# Reading the interface of a Trm112 minibinder

The target is a Trm112 family protein from Streptomyces. Its binding site consists mostly of loops, with some helical residues, and mixes hydrophobic side chains with polar and charged ones.

Target sequence: MSPDDPLLQILACPLDKGPLHLVRHEEAKDGLEAPEGDRPDPSETSESLYNPRLHRRYPIVDGIPQLLPSSGEQVTEDEHEELLKRMSS

Starting binder, a helical miniprotein of 91 residues: SNEDEDNAILAHGLVGSVIARKDPSDPKNMKAIAKMVAKKFPKKRADKIMKKVYELRNKIIAIGADVFSDKEMDELLKIGDDIVAIAMGLS

The predicted pose of the binder on its target:
Amino acid sequence: MSPDDPLLQILACPLDKGPLHLVRHEEAKDGLEAPEGDRPDPSETSESLYNPRLHRRYPIVDGIPQLLPSSGEQVTEDEHEELLKRMSS
Amino acid sequence: SNEDEDNAILAHGLVGSVIARKDPSDPKNMKAIAKMVAKKFPKKRADKIMKKVYELRNKIIAIGADVFSDKEMDELLKIGDDIVAIAMGLS
Repeated sequence: MSPDDPLLQILACPLDKGPLHLVRHEEAKDGLEAPEGDRPDPSETSESLYNPRLHRRYPIVDGIPQLLPSSGEQVTEDEHEELLKRMSS
Repeated sequence: SNEDEDNAILAHGLVGSVIARKDPSDPKNMKAIAKMVAKKFPKKRADKIMKKVYELRNKIIAIGADVFSDKEMDELLKIGDDIVAIAMGLS
């Protein structure tokens, strides 16, 4: 989805209703297995929506944000710090 | 089939986008969803989907909470299951 997509202006996290930030993956395959299987694998989609308050990432699949609570995944502390850097630019 | 899987992904995204709104009374969400649904589905199915999407939105407004309890979320997701079923051609 485009960073200028009007949906980004009206979407909020389903858990806390706070803002979500479009982030692109940095080729997240670093020798670990794919993320947990209760959602589409975000490391293959290159885009996600991120909640920096809850450290929670929601995948975008075929340009469609997956914002059910069960679609989100907690990120590691290292990944959170990397995502914060990407969000500030 | 792959088409059924694609329709399920779209439907889950629609349900999530209705639940995940800064302001559920803001008409921009419904307008965006209606455009996407009309583009992706035959008119008869699109109409059924949108009836249920409005039912979901109205339930969210009636609850009025910023953050849903587990029970409230379960109620919303039951309406969401109907949307998924219609999108997949199951009702």

Every structure and binding outcome described here comes from a computational prediction, and none is measured. Each trial mutates the binder and is compared with the template, the best design so far. The starting binder is the first template.

## Trial 1: A20W and K28Y

Binder A20, in helix 1, rests against target P14 and L67 and shares a backbone hydrogen bond with target A12. Binder K28, in helix 2, has no regular partner. What happens when both become aromatic?

Prediction: The variant binds worse.

It has no reliable placement on the target. Tryptophan may be too bulky where the backbones meet, although K28Y could contribute.

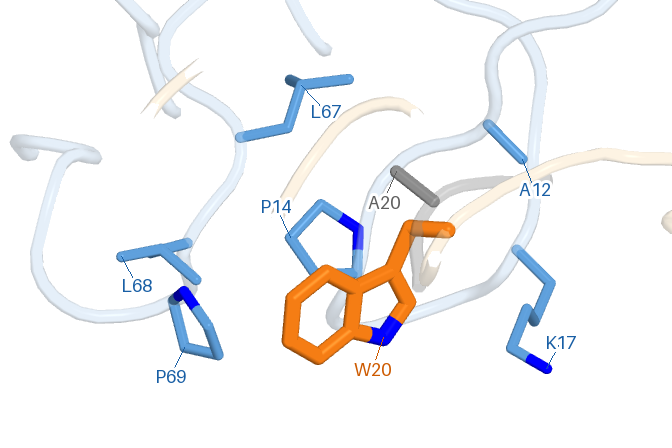
A20W, with the old side chain in gray and the new in orange, beside target residues in blue, including A12, P14 and L67. Each close-up shows one of several predicted models, with close polar atoms joined by dashes; the text counts only contacts that most of the models share.

## Trial 2: A20S and F68L

Serine adds only a hydroxyl to binder A20, beside target P14 and L67. Leucine replaces binder F68, a loop residue that grazes target K17. How does this pair fare?

Prediction: Binding is worse than with the template.

No dependable complex emerges. A hydroxyl may suit these nonpolar neighbors poorly, but its effect cannot be separated from that of F68L.

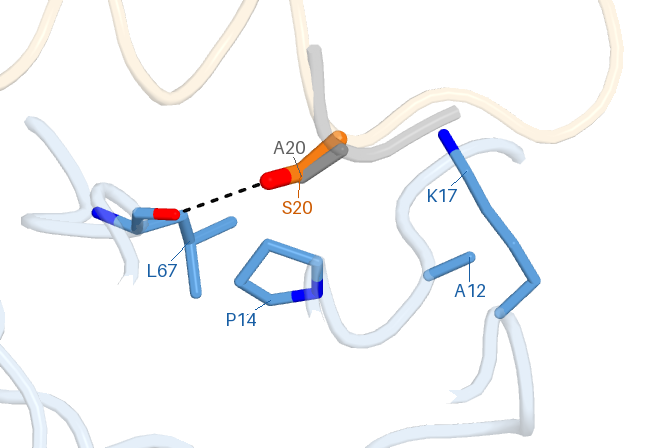
A20S with target A12, P14, K17 and L67.

## Trial 3: D6N and A20T

Binder D6, in helix 1, lies near the similarly charged target D62. What follows from neutralizing it while placing threonine at binder position 20, next to target P14 and L67?

Prediction: This pair binds worse.

The binder's position is uncertain. Any relief of repulsion may be outweighed by threonine, which branches close to the backbone and suits a helix less well than alanine.

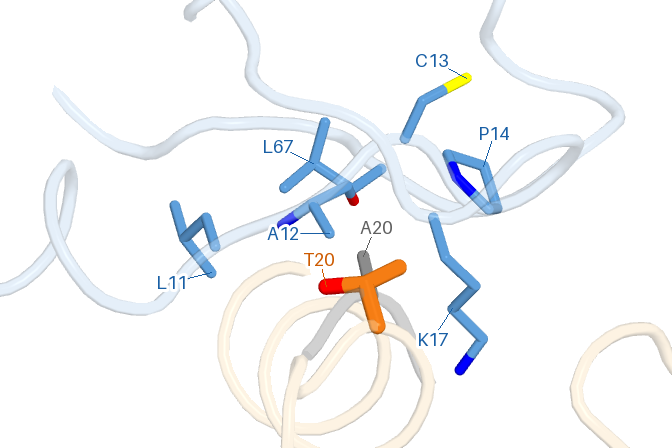
A20T among target residues including A12, C13, P14 and L67.

## Trial 4: G16L

Binder G16, in helix 1, makes faint contact with target L67 and L68. What does a leucine do here?

Prediction: It makes binding far worse.

No convincing bound structure remains. The helix probably passes too close to the target to accommodate a large side chain, even one whose chemistry matches its neighbors.

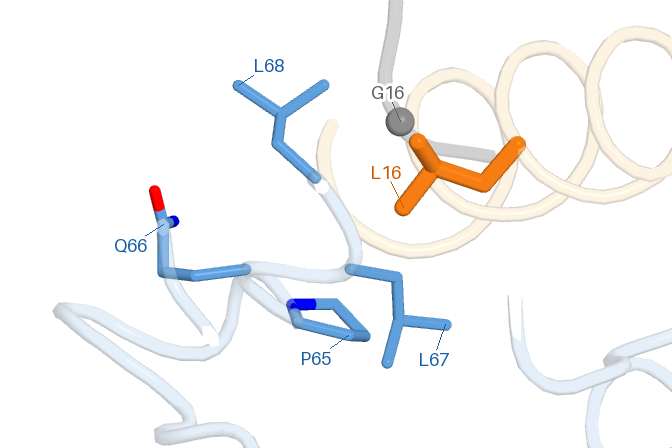
G16L with target P65, Q66, L67 and L68.

## Trial 5: L14I and A32I

Neither binder L14, in helix 1, nor A32, in helix 2, touches the target consistently. What is the effect of isoleucine at both?

Prediction: The variant binds far better and becomes the template, carrying both mutations forward.

Binder I32 nestles against target P6, L7 and I10, while binder I14 only brushes target I64. Elsewhere, binder L10 meets target D62, binder M36 meets target I64, and binder K40 hydrogen-bonds to the backbone of target D62. Binder D6 is no longer close to that acid, and binder I19 loses its backbone hydrogen bond to target K17. Isoleucine 32 plausibly covers a hydrophobic patch that alanine cannot reach, though L14I may share in the gain.

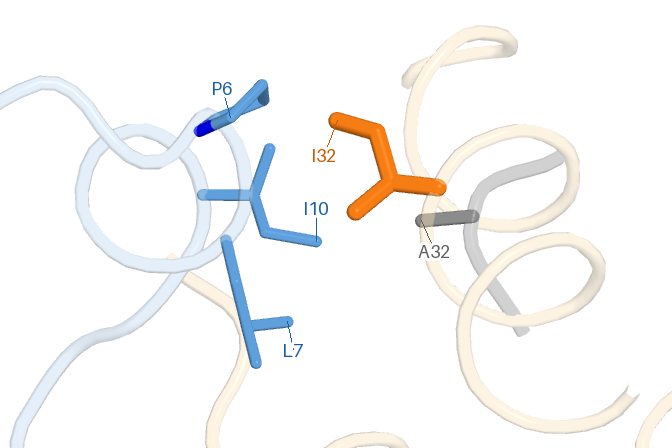
A32I with target P6, L7 and I10.

## Trial 6: V15L and K22M

Binder V15, in helix 1, skims target L68. Binder loop residue K22 hydrogen-bonds to the backbone of target Q9, pairs backbones with target I10, and lies along target I10, L11 and A12. How do leucine and methionine compare?

Prediction: Together they bind far worse.

The complex cannot be modelled reliably. Methionine lacks lysine's amino group, so losing the bond to target Q9 is one possible cause; crowding by binder L15 is another.

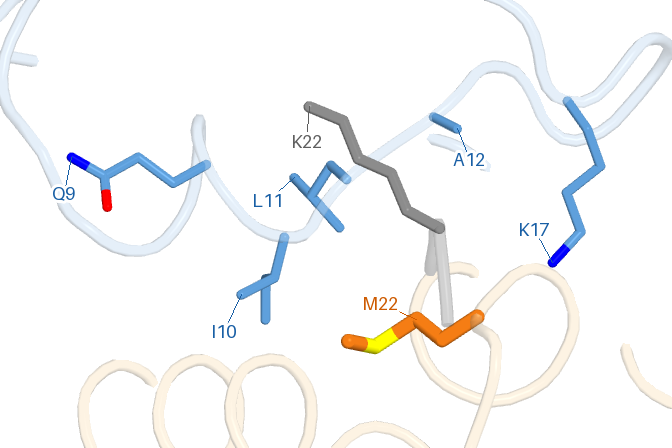
K22M laid onto the template's pose, with target Q9, I10, L11, A12 and K17.

## Trial 7: I32H

Binder I32 covers P6, L7 and I10 on a target helix. What changes with histidine in its place?

Prediction: Binding becomes far worse.

Binder H32 retains only target L7. Binder I19 regains its bond to target K17 and binder R21 meets target L11, while binder V67 leaves target L15. A flat, polar ring probably fits this oily patch poorly, and this single mutation supports the importance of position 32.

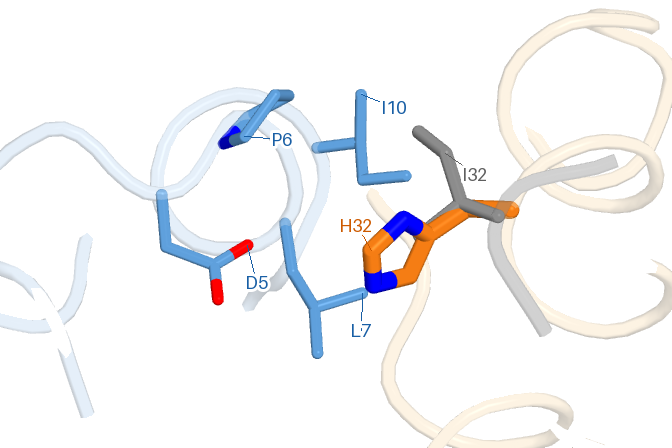
I32H with target D5, P6, L7 and I10.

## Trial 8: A20I

Binder A20 still sits against target P14 and L67, its backbone bonded to target A12. What does a larger aliphatic side chain do on its own?

Prediction: The mutant binds far worse.

It finds no trustworthy placement. Every variant carrying tryptophan, serine, threonine or isoleucine here loses ground, suggesting a need for something both small and nonpolar, although only this trial isolates the position.

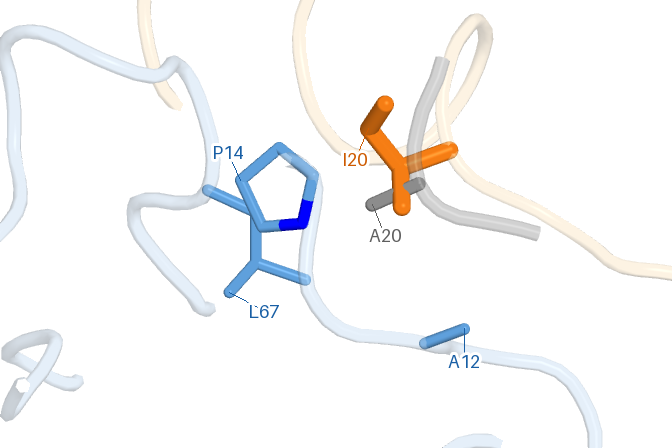
A20I with target A12, P14 and L67.

## Trial 9: H12Y and G16V

Binder H12 leans on target L68, and binder G16, one helical turn along, lightly touches target L67 and L68. What comes of enlarging both?

Prediction: The result is far worse binding.

The bound arrangement is unresolved. Valine may obstruct the close approach of helix 1, as proposed for G16L, leaving the effect of tyrosine unknown.

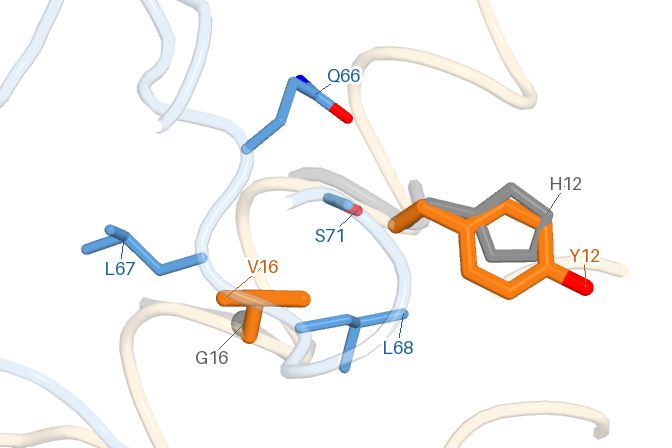
H12Y and G16V laid onto the template's pose, with target Q66, L67, L68 and S71.

## Trial 10: D6M and E75K

In this template, neither binder D6 nor E75, in helix 4, has a lasting target contact. What happens when these acids become methionine and lysine?

Prediction: The design binds better, and both mutations enter the template.

Binder M6 reaches target V61, K75 of the binder stays without a partner, and binder L10 loses contact with target D62. The added hydrophobic contact may help, as may a less negative charge facing target D62. Neither mutation is tested alone.

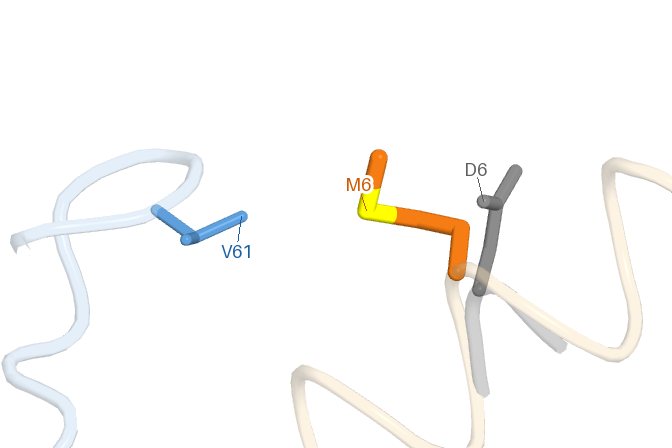
D6M with target V61.

## Trial 11: M6I and G13R

Binder M6 rests on target V61, while binder G13, also in helix 1, just grazes target I64, P65 and Q66. How are isoleucine and arginine received?

Prediction: This combination binds far worse.

There is no credible complex to inspect. Arginine probably lacks room against the target loop, though branching at binder position 6 could also carry a cost.

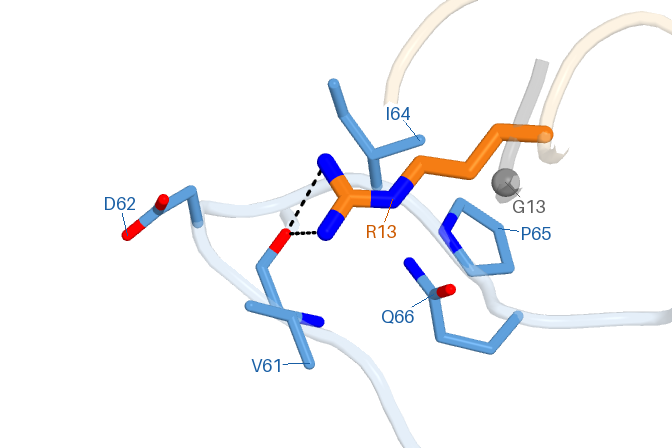
G13R with target V61, D62, I64, P65 and Q66.

## Trial 12: L77V

Binder L77, in helix 4, lies against target L68. Does shortening it to valine matter?

Prediction: Binding is about the same, and the template keeps leucine.

Binder V77 scarcely reaches target L68, and binder D66 stops packing against target K17. These contacts seem to contribute little.

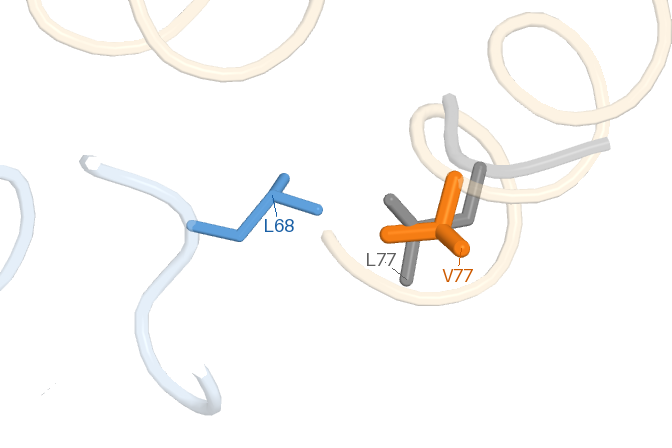
L77V with target L68.

## Trial 13: R21I

Binder R21, in the loop after helix 1, has only glancing contacts with target I10, L11, A12 and K17. What does exchanging it for isoleucine do?

Prediction: The variant binds better, so R21I joins the template.

The backbone of binder I21 hydrogen-bonds to target K17, and binder K40 now packs against target D62. Binder A20 loses contact with target P14, and binder D66 its salt bridge to target K17. Removing a positive charge near that lysine may help, but these mixed changes do not settle the reason.

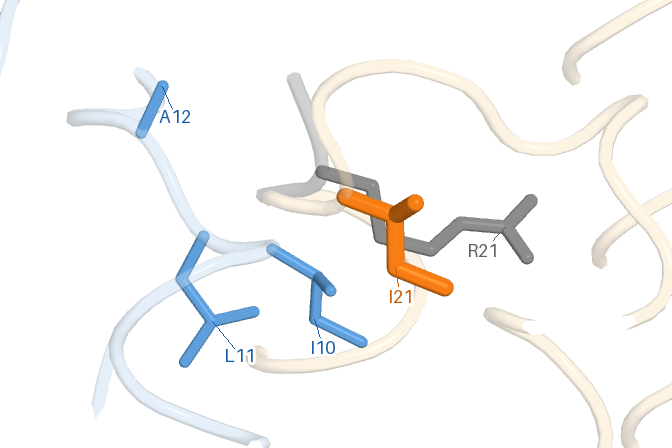
R21I with target I10, L11 and A12.

## Trial 14: L10M and K22R

Binder L10, in helix 1, contacts target I64, while binder K22 runs along target Q9 to A12. What follows from substitutions that preserve each residue's chemical class?

Prediction: Binding is essentially unchanged, and neither mutation is kept.

Binder M10 spans target V61, D62 and I64. Binder R22 keeps lysine's hydrogen bonds and bonds to the backbone of target L11 instead of packing against it. Binder K40 loses its packing with target D62, so gains and losses may cancel.

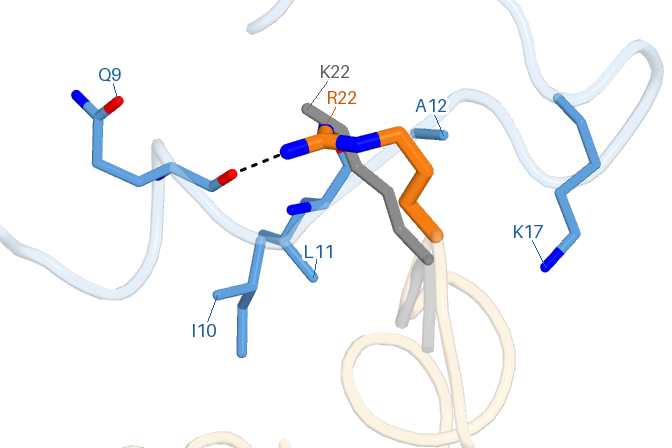
K22R with target Q9, I10, L11, A12 and K17.

## Trial 15: V15I and I33H

Binder V15 brushes target L68, and binder I33, in helix 2, brushes target L7. How do isoleucine and histidine perform here?

Prediction: The variant binds about as well, leaving the template unchanged.

Both contacts stay faint, with binder H33 also skimming target I10. Binder M36 loses target L7, and binder V67 loses target D16. Position 33 may tolerate histidine because it is more peripheral than position 32.

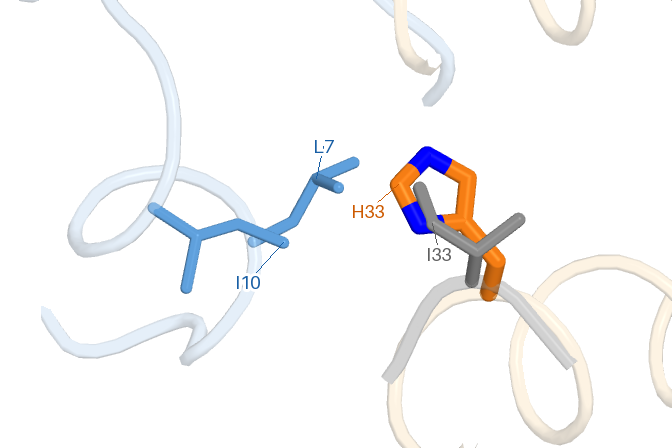
I33H with target L7 and I10.

## Trial 16: G13N and M73T

Binder G13 lightly touches target I64, P65 and Q66, and binder M73, in helix 4, sits against target P69. What happens when both gain polar side chains?

Prediction: The pair binds far worse.

Binder N13 presses against the same target residues and hydrogen-bonds to the backbone of target I64. However, binder T73 has no stable contact, and binder L10 loses target I64. Asparagine may disturb the seating of helix 1, threonine may be too short, or both.

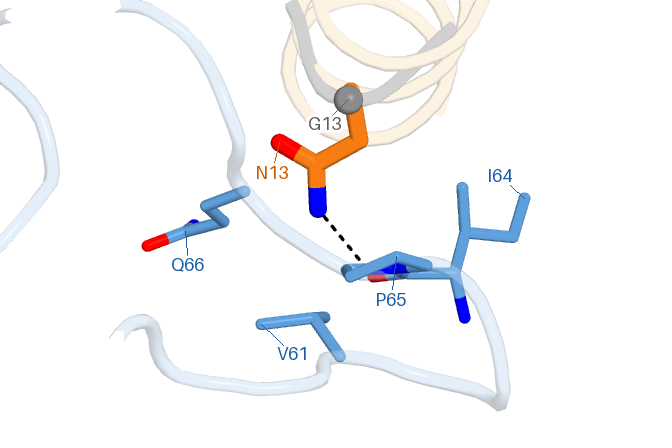
G13N with target V61, I64, P65 and Q66.

## What this target wants from a binder

The best design is the template from trial 13, carrying D6M, L14I, R21I, A32I and E75K. It is predicted to bind far better than the start, with a confidently modelled interface.

Final sequence: SNEDEMNAILAHGIVGSVIAIKDPSDPKNMKIIAKMVAKKFPKKRADKIMKKVYELRNKIIAIGADVFSDKEMDKLLKIGDDIVAIAMGLS

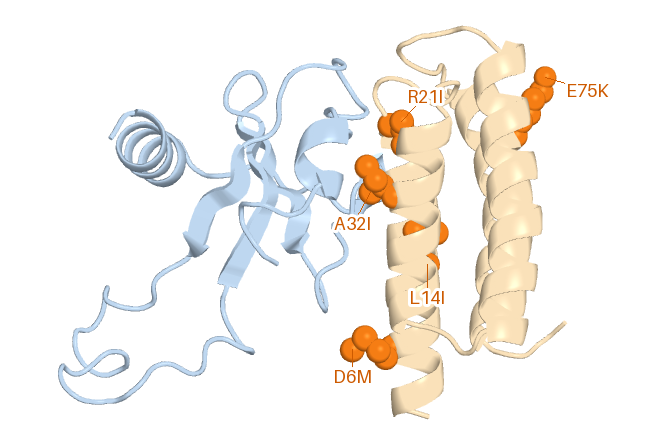
The final complex, with the target in pale blue, the binder in pale orange and side chains that differ from the start as orange spheres.

The predictions favor hydrophobic coverage of the site. Binder I32 covers target P6, L7 and I10, with binder M36 bridging target L7 and I64. Binder M6, I9 and L10 meet target V61 and I64, while binder H12 and M73 rest on target L68 and P69.

Polar contacts complete the modelled fit. The binder backbone at positions 20 to 22 bonds to target A12, K17 and I10, and binder K40 forms a salt bridge with target D62. On the binder, position 21 favors isoleucine over arginine, while position 22 accepts either lysine or arginine as a hydrogen-bond donor.

Where the chains approach closely, the predictions favor keeping binder G13, G16 and A20, though the evidence for G13 comes only from paired mutations. They argue against added bulk at those positions and against a polar ring at position 32, while positions 33 and 77 appear more forgiving.